The target was an ArnR1-like winged helix-turn-helix domain-containing protein.

Target sequence: MEQVLSRSPPRSRLKIYYDVLKSIADENGRARFSHVLSSANLPYDRFIMYLSELEEKGFIIEERGNDGNYLVLTEKGMNFYRELRRMDYFLRGFGLSL

Starting antibody Fv, numbered sequentially along each chain: VH: QVQLQESGPGLVKPSETLSLTCTVSGFSVSDYLLHWVRQAPGKGLEWLGVIFPGGGTSYNTPFTSRLTISVDTSKNQFSLKLSSVTAADTAVYYCARQPSIDLEHWGQGTLVTVSS VL: EIVLTQSPDFQSVTPKEKVTITCRASQSVKNLLHWYQQKPDQSPKLLIKHASELESGIPSRFSGSGSGTDFTLTINSLEAEDAATYYCQQFLQLPLTFGQGTKLEIK

Here is the predicted structure of the unmutated complex.
């Protein structure tokens, strides 16, 4: 029987937001849903919950493409991501991280 | 053009394994979440499971011991195997693609009858 | 598991009438509720996503509303080609679940 895989320590909500936004930003602000889901390293239900929260906050929108839907950072979402990235960089100077 | 097409035997004997293939075109099986859904004659839609990019799977609870969903990237196909079938497994089987938070594209469906 | 209960199970309607179909979820699904149309001998077709967003190519006589646990599909001025079974489906969590279906027949 395959053993249950060991899981990383739980991430904070803010760290999860950062990781999701980063995965889209790394794709020039526009990424396929499956790419973002895979990059988030979350169970599907958890990912959907966080995506819904980020959409409600106006950080992410869904955009229809020819080959499926994309997740797109809004201007507000990109700005929020940049502030989180700046914060993460600052924290790393003290041996901390988001 | 995005298309999905189910194929496989229309008749399967009880206790044997039901095996179906979904052949896709217009996209790569490795880029999307891919689902199997079935519909018993005259009944509603029943979700069976999904395969994720990278090969992980999630199955509906009643099927966890009998269902295997897999992908063959070289043939651009994904498949369903359901072991130990009974007459209750008689249904139209659909494959479907999840591009985000919906099932946008469905195959035409294939009827599988479980009978002696 | 999230249970979706549709009402009515069946309705026989006259062309050009307004039809309303409801879907109730056993717990909140936010706006992650979709509507599908299934005509005889065909696969399901996505009509409405996110409770109220009309899918491209779907006639404007179709509309959806609701959030949380209570959702409505409305067909204004029904046409003969709308004879079909309609399913709601939640996409909030696995397992994905469908309502039991509402069959519309045209008189």
């Amino acid at each position: 029987m395959e053993q249950v895989l060991s899981r990383s320590p739980p991430r904070s909500r803010l760290k999860i937001y950062y990781d999701v936004l980063k995965s889209i930003a790394d794709e020039n602000g526009r990424a396929r849903f499956s790419h973002v889901l895979s990059s988030a390293n979350l169970p599907y239900d958890r990912f959907i919950m966080y995506l819904s929260e980020l959409e409600e906050k106006g950080f992410i929108i869904e955009e229809r493409g020819n080959d499926g839907n994309y997740l797109v950072l809004t201007e507000k979402g990109m700005n929020f991501y940049r502030e989180l990235r700046r914060m993460d960089y600052f924290l790393r100077g003290f041996g901390l991280s988001l | 053009q995005v298309q999905l097409q189910e194929s496989g035997p229309g008749l399967v004997k009880p206790s044997e394994t039901l095996s179906l293939t979904c052949t896709v075109s217009g996209f790569s099986v490795s880029d999307y979440l891919l689902h199997w859904v079935r519909q018993a004659p005259g009944k509603g839609l029943e979700w069976l499971g999904v395969i994720f990019p990278g090969g992980g799977t999630s199955y509906n609870t009643p099927f966890t011991s009998r269902l295997t969903i897999s992908v063959d990237t070289s043939k651009n196909q994904f498949s369903l195997k359901l072991s130990s079938v009974t007459a209750a497994d008689t249904a139209v089987y659909y494959c479907a693609r999840q591009p985000s938070i919906d099932l946008e594209h469905w195959g035409q469906g294939t009827l599988v009858t479980v009978s002696s | 598991e999230i249970v979706l209960t549709q009402s009515p199970d069946f309705q026989s309607v006259t062309p050009k009438e307004k039809v309303t179909i409801t879907c109730r979820a056993s717990q909140s699904v936010k706006n992650l509720l979709h509507w599908y149309q299934q005509k005889p001998d065909q696969s399901p077709k996505l009509l409405i996503k996110h409770a109220s967003e009309l899918e491209s190519g779907i006639p404007s006589r179709f509309s959806g509303s609701g959030s949380g646990t209570d959702f409505t599909l409305t067909i204004n001025s029904l046409e003969a080609e709308d004879a079909a079974t309609y399913y709601c489906q939640q996409f909030l969590q696995l397992p994905l679940t469908f309502g039991q279906g509402t069959k519309l027949e045209i008189k």

All structures and effects on binding described here were computational predictions, not measurements.

The first trial, light-chain L92E, ranked lower than the starting design, which remained the parent. The leucine, in CDR-L3, had made marginal contact with target D45 and I48. The variant could not be placed reliably on the target, so repulsion between the new glutamate and D45 was only a possible explanation.

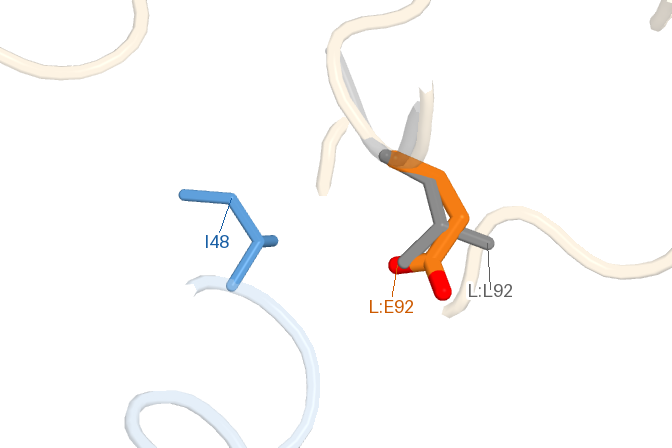
Light-chain L92E laid onto the parent's pose near target I48, with the old side chain in gray, the new one in orange and the target residue in blue. Throughout, dashed lines are the polar contacts of just the one model drawn; the text goes by what most predictions agree on, which may be fewer bonds.

With light-chain F91G, computed binding went up, and this variant became the parent. The CDR-L3 phenylalanine had rested against target Y44, whereas glycine only grazed Y44 and I48, and heavy-chain I101 lost its packing against target F33. These losses did not explain the gain, although the rigid aromatic ring may have been difficult to accommodate.

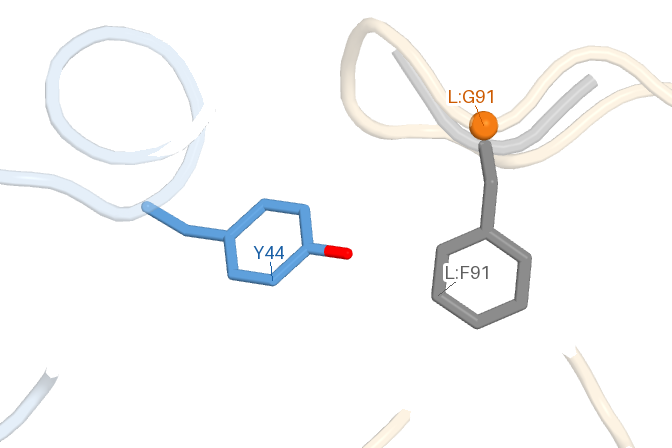
Light-chain F91G beside target Y44.

The CDR-L1 replacement light-chain N31D was predicted to be damaging and was not kept. Neither asparagine nor aspartate touched the target consistently, so direct contacts did not account for the result.

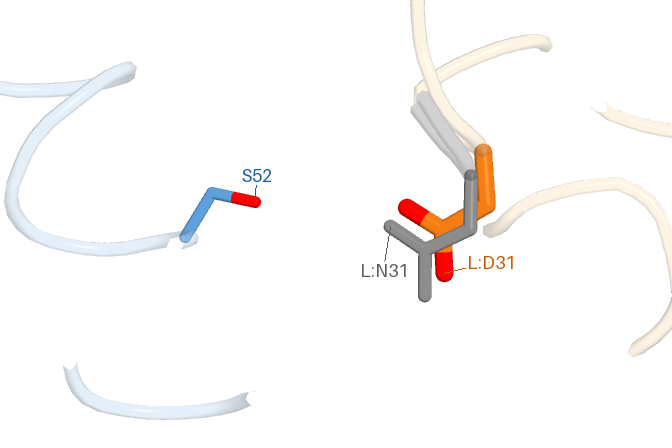
Light-chain N31D, shown with target S52.

Light-chain G91L left computed binding about the same, and the parent kept its glycine. In place of glycine's glancing contacts with target Y44 and I48, leucine formed a backbone hydrogen bond to Y44, while heavy-chain I101 came to lie against target E62. Since a side chain as large as leucine was accepted, the drawback of phenylalanine probably lay in its particular shape or extra bulk.

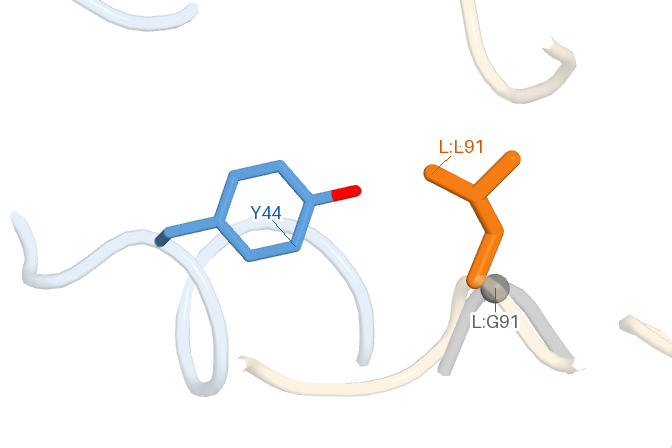
Light-chain G91L next to target Y44.

In CDR-H1, heavy-chain Y32W was predicted to be tolerated, without an advantage, and was not carried forward. Tyrosine had hydrogen-bonded to the backbone of target D67. Tryptophan instead lay against target R32, D67 and G68, and heavy-chain I101 regained its packing with target F33. The broader ring may have made up for the lost hydrogen bond.

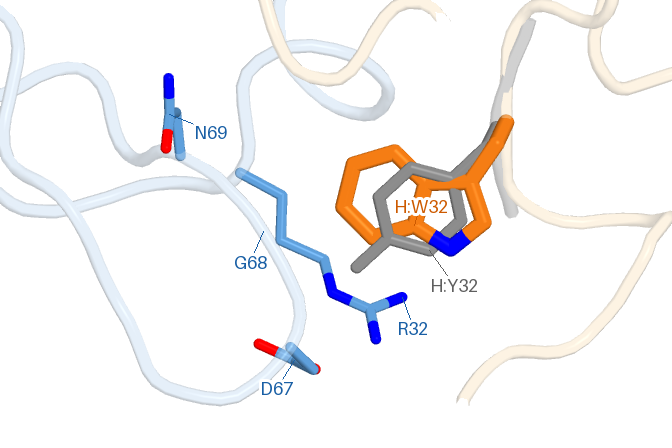
Heavy-chain Y32W with target R32, D67, G68 and N69.

Heavy-chain I101M ranked level with the parent, which was retained. This CDR-H3 isoleucine had only skimmed target F33, I48 and E62, whereas the longer methionine settled against the helical residues F33, I48 and L51. Heavy-chain Q98 also gained packing with target Y44. Closer hydrophobic contact at this patch was apparently not enough on its own.

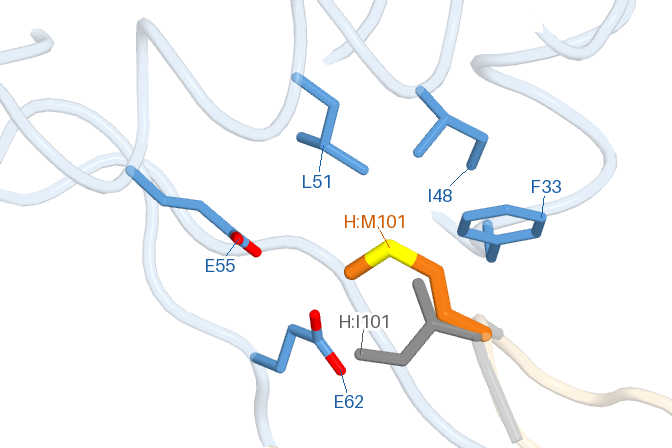
Heavy-chain I101M among target F33, I48, L51, E55 and E62.

The heavy-chain L33I variant was predicted to bind worse and was set aside. Leucine, in CDR-H1, had packed against target L37 and Y44; isoleucine met F33 and L37 instead, and the antibody shifted on the target. Because the two side chains are equal in size, the result suggested that branching close to the backbone spoiled the fit to Y44.

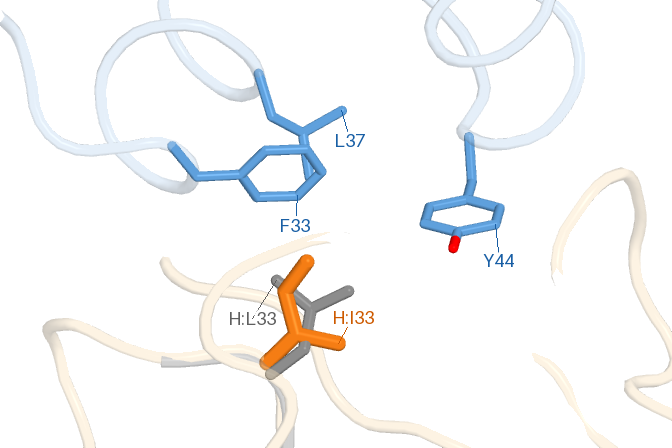
Heavy-chain L33I with target F33, L37 and Y44.

Computed binding went down sharply with heavy-chain L33G, so leucine stayed. The packing against target L37 and Y44 disappeared, and the antibody adopted a different pose in which glycine merely brushed target E75. This implied that the leucine side chain helped to hold the antibody in its original orientation.

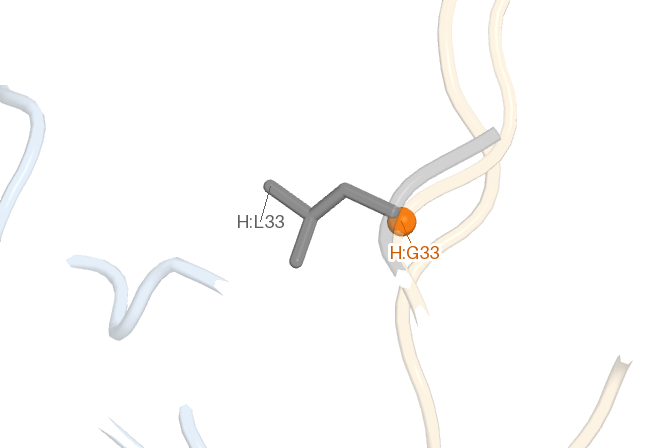
Heavy-chain L33G, with the parent laid onto the variant's pose and no target residue near enough to draw.

Heavy-chain I101R was predicted to bind far better and became the new parent. Where isoleucine had made only marginal contacts, arginine packed against target F33, I48 and L51 and formed salt bridges with target E55 and E62. Heavy-chain S100 lost a hydrogen bond to target N69. Methionine had reached the same hydrophobic residues without benefit, so the gain most likely came from delivering a positive charge to the two glutamates.

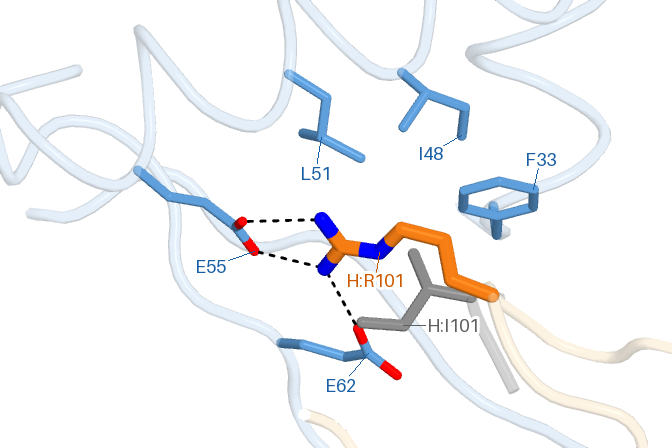
Heavy-chain I101R among target F33, I48, L51, E55 and E62.

The framework replacement light-chain K49P made little difference to computed binding and was not adopted. Lysine had placed a positive charge near target R64, whereas proline packed against that arginine. Heavy-chain D102 gained a salt bridge to R64 and heavy-chain P99 packed against target N69, but heavy-chain D31 lost its salt bridge to target R32. These changes may have cancelled out.

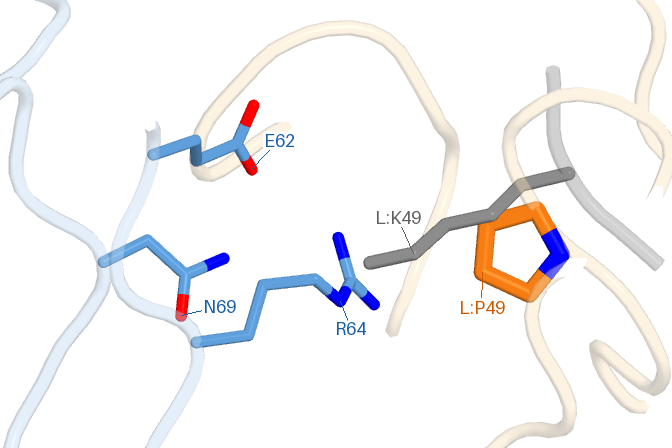
Light-chain K49P with target E62, R64 and N69.

Heavy-chain S100G, in CDR-H3, was predicted to be neutral, leaving the parent unchanged. Serine had packed against target F33 and N69 and hydrogen-bonded to E62, while glycine made only faint contact with them. Compensation possibly came from heavy-chain P99, which gained packing with target G68 and a backbone-to-backbone hydrogen bond with N69, and from light-chain K30, which moved against target S52.

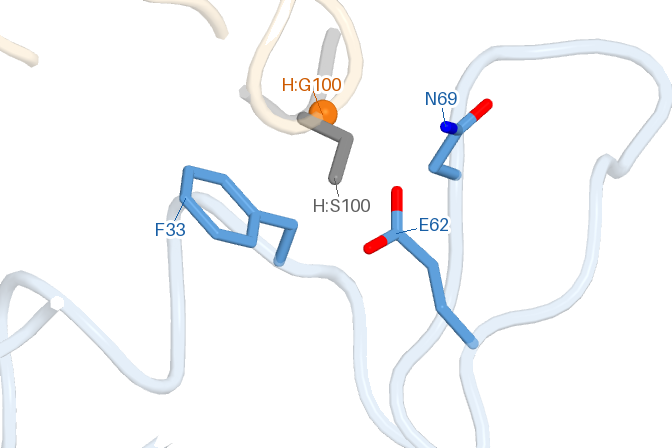
Heavy-chain S100G beside target F33, E62 and N69.

The trial of heavy-chain L33P ranked far lower, and the replacement was dropped. Leucine's packing with target L37 and Y44 gave way to slight contact with F33 and L37. Elsewhere, target E62 gained a salt bridge with light-chain K49 but also came near the like charge of heavy-chain D102. Like isoleucine and glycine, proline failed to preserve the contact with Y44, a plausible common cause.

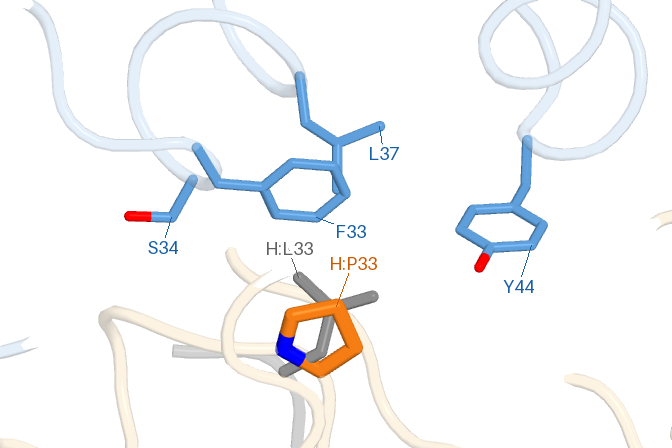
Heavy-chain L33P with target F33, S34, L37 and Y44.

Light-chain L94E was predicted to be strongly damaging and was discarded. Both residues at this CDR-L3 position packed against target Y44 and made a backbone hydrogen bond to D45, so the contacts alone did not explain the drop. A carboxylate was probably a poor substitute for a hydrophobic group beside an aromatic ring and an aspartate.

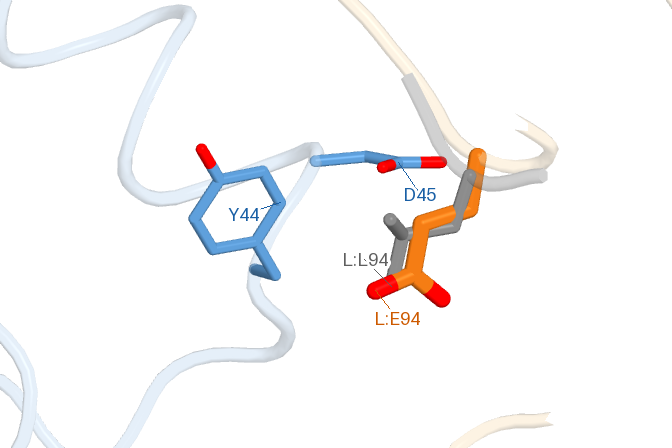
Light-chain L94E next to target Y44 and D45.

With heavy-chain Q98R, the design ranked far lower, and glutamine was retained. This CDR-H3 residue had hydrogen-bonded to target Y44. No dependable pose emerged for the variant, leaving it uncertain whether the longer, charged arginine had disrupted the fit around that tyrosine.

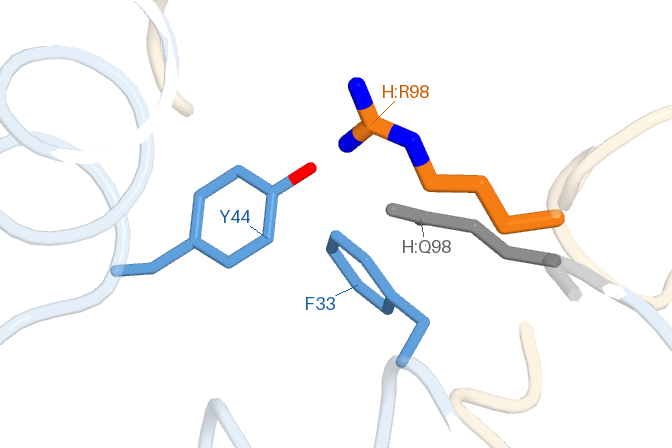
Heavy-chain Q98R laid onto the parent's pose, with target F33 and Y44.

Heavy-chain P99D was predicted to be advantageous and was carried forward. Proline had lightly touched target F33 and N69, and aspartate made similarly slight contacts with these and G68. The larger changes lay elsewhere: heavy-chain L33 added packing with target F33 and S34, and heavy-chain R97 hydrogen-bonded to the backbone of target D67, although heavy-chain S100 lost packing with N69. The benefit therefore seemed indirect, perhaps arising from an adjustment of CDR-H3.

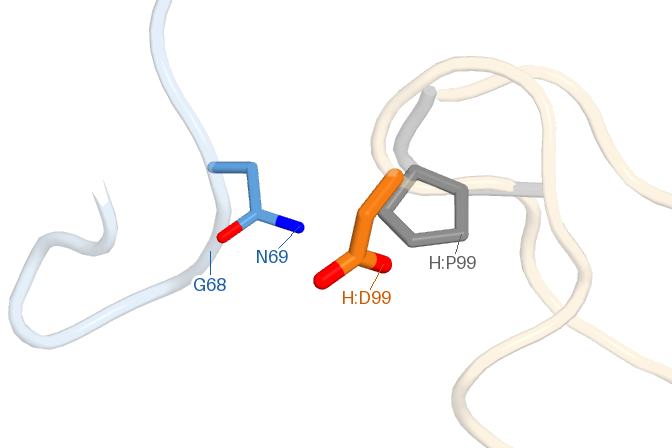
Heavy-chain P99D near target G68 and N69.

Computed binding was essentially unchanged by light-chain K30R, which was not kept. The CDR-L1 lysine had scarcely reached target S52 and E56, whereas arginine packed against S52 and formed a salt bridge with E56. This ion pair may have been too exposed to solvent to contribute much.

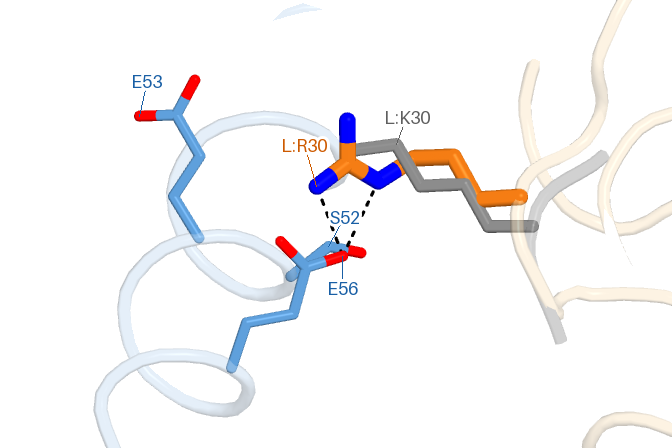
Light-chain K30R with target S52, E53 and E56.

The best design combined light-chain F91G with heavy-chain P99D and I101R. It ranked far higher than the starting design, and its interface was predicted with confidence.

Final sequence: VH: QVQLQESGPGLVKPSETLSLTCTVSGFSVSDYLLHWVRQAPGKGLEWLGVIFPGGGTSYNTPFTSRLTISVDTSKNQFSLKLSSVTAADTAVYYCARQDSRDLEHWGQGTLVTVSS VL: EIVLTQSPDFQSVTPKEKVTITCRASQSVKNLLHWYQQKPDQSPKLLIKHASELESGIPSRFSGSGSGTDFTLTINSLEAEDAATYYCQQGLQLPLTFGQGTKLEIK

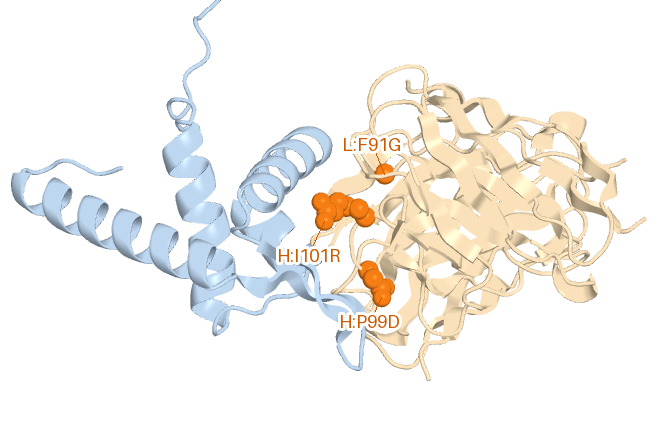
The whole final complex, with the target in pale blue, the antibody in pale orange and the side chains that differ from the start as orange spheres.

Overall, the predictions favored a long, positively charged side chain at heavy-chain 101, where arginine lay across target F33, I48 and L51 and paired with target E55 and E62. They also favored surrounding target Y44 with leucine at heavy-chain 33, hydrogen-bonding glutamine at heavy-chain 98 and hydrophobic leucine at light-chain 94. Glycine or leucine was preferred to phenylalanine at light-chain 91, and aspartate to proline at heavy-chain 99. Other modelled contacts, not tested by replacement, included heavy-chain F52 against target L37 and Y44, and salt bridges from heavy-chain D31 to target R32 and from heavy-chain E104 and light-chain E55 to target R64.

Heavy-chain 32 and 100 and light-chain 30 and 49 each accepted the replacement tried, without gain. The predictions disfavored acidic residues at light-chain 31, 92 and 94, arginine at heavy-chain 98, and isoleucine, glycine or proline at heavy-chain 33.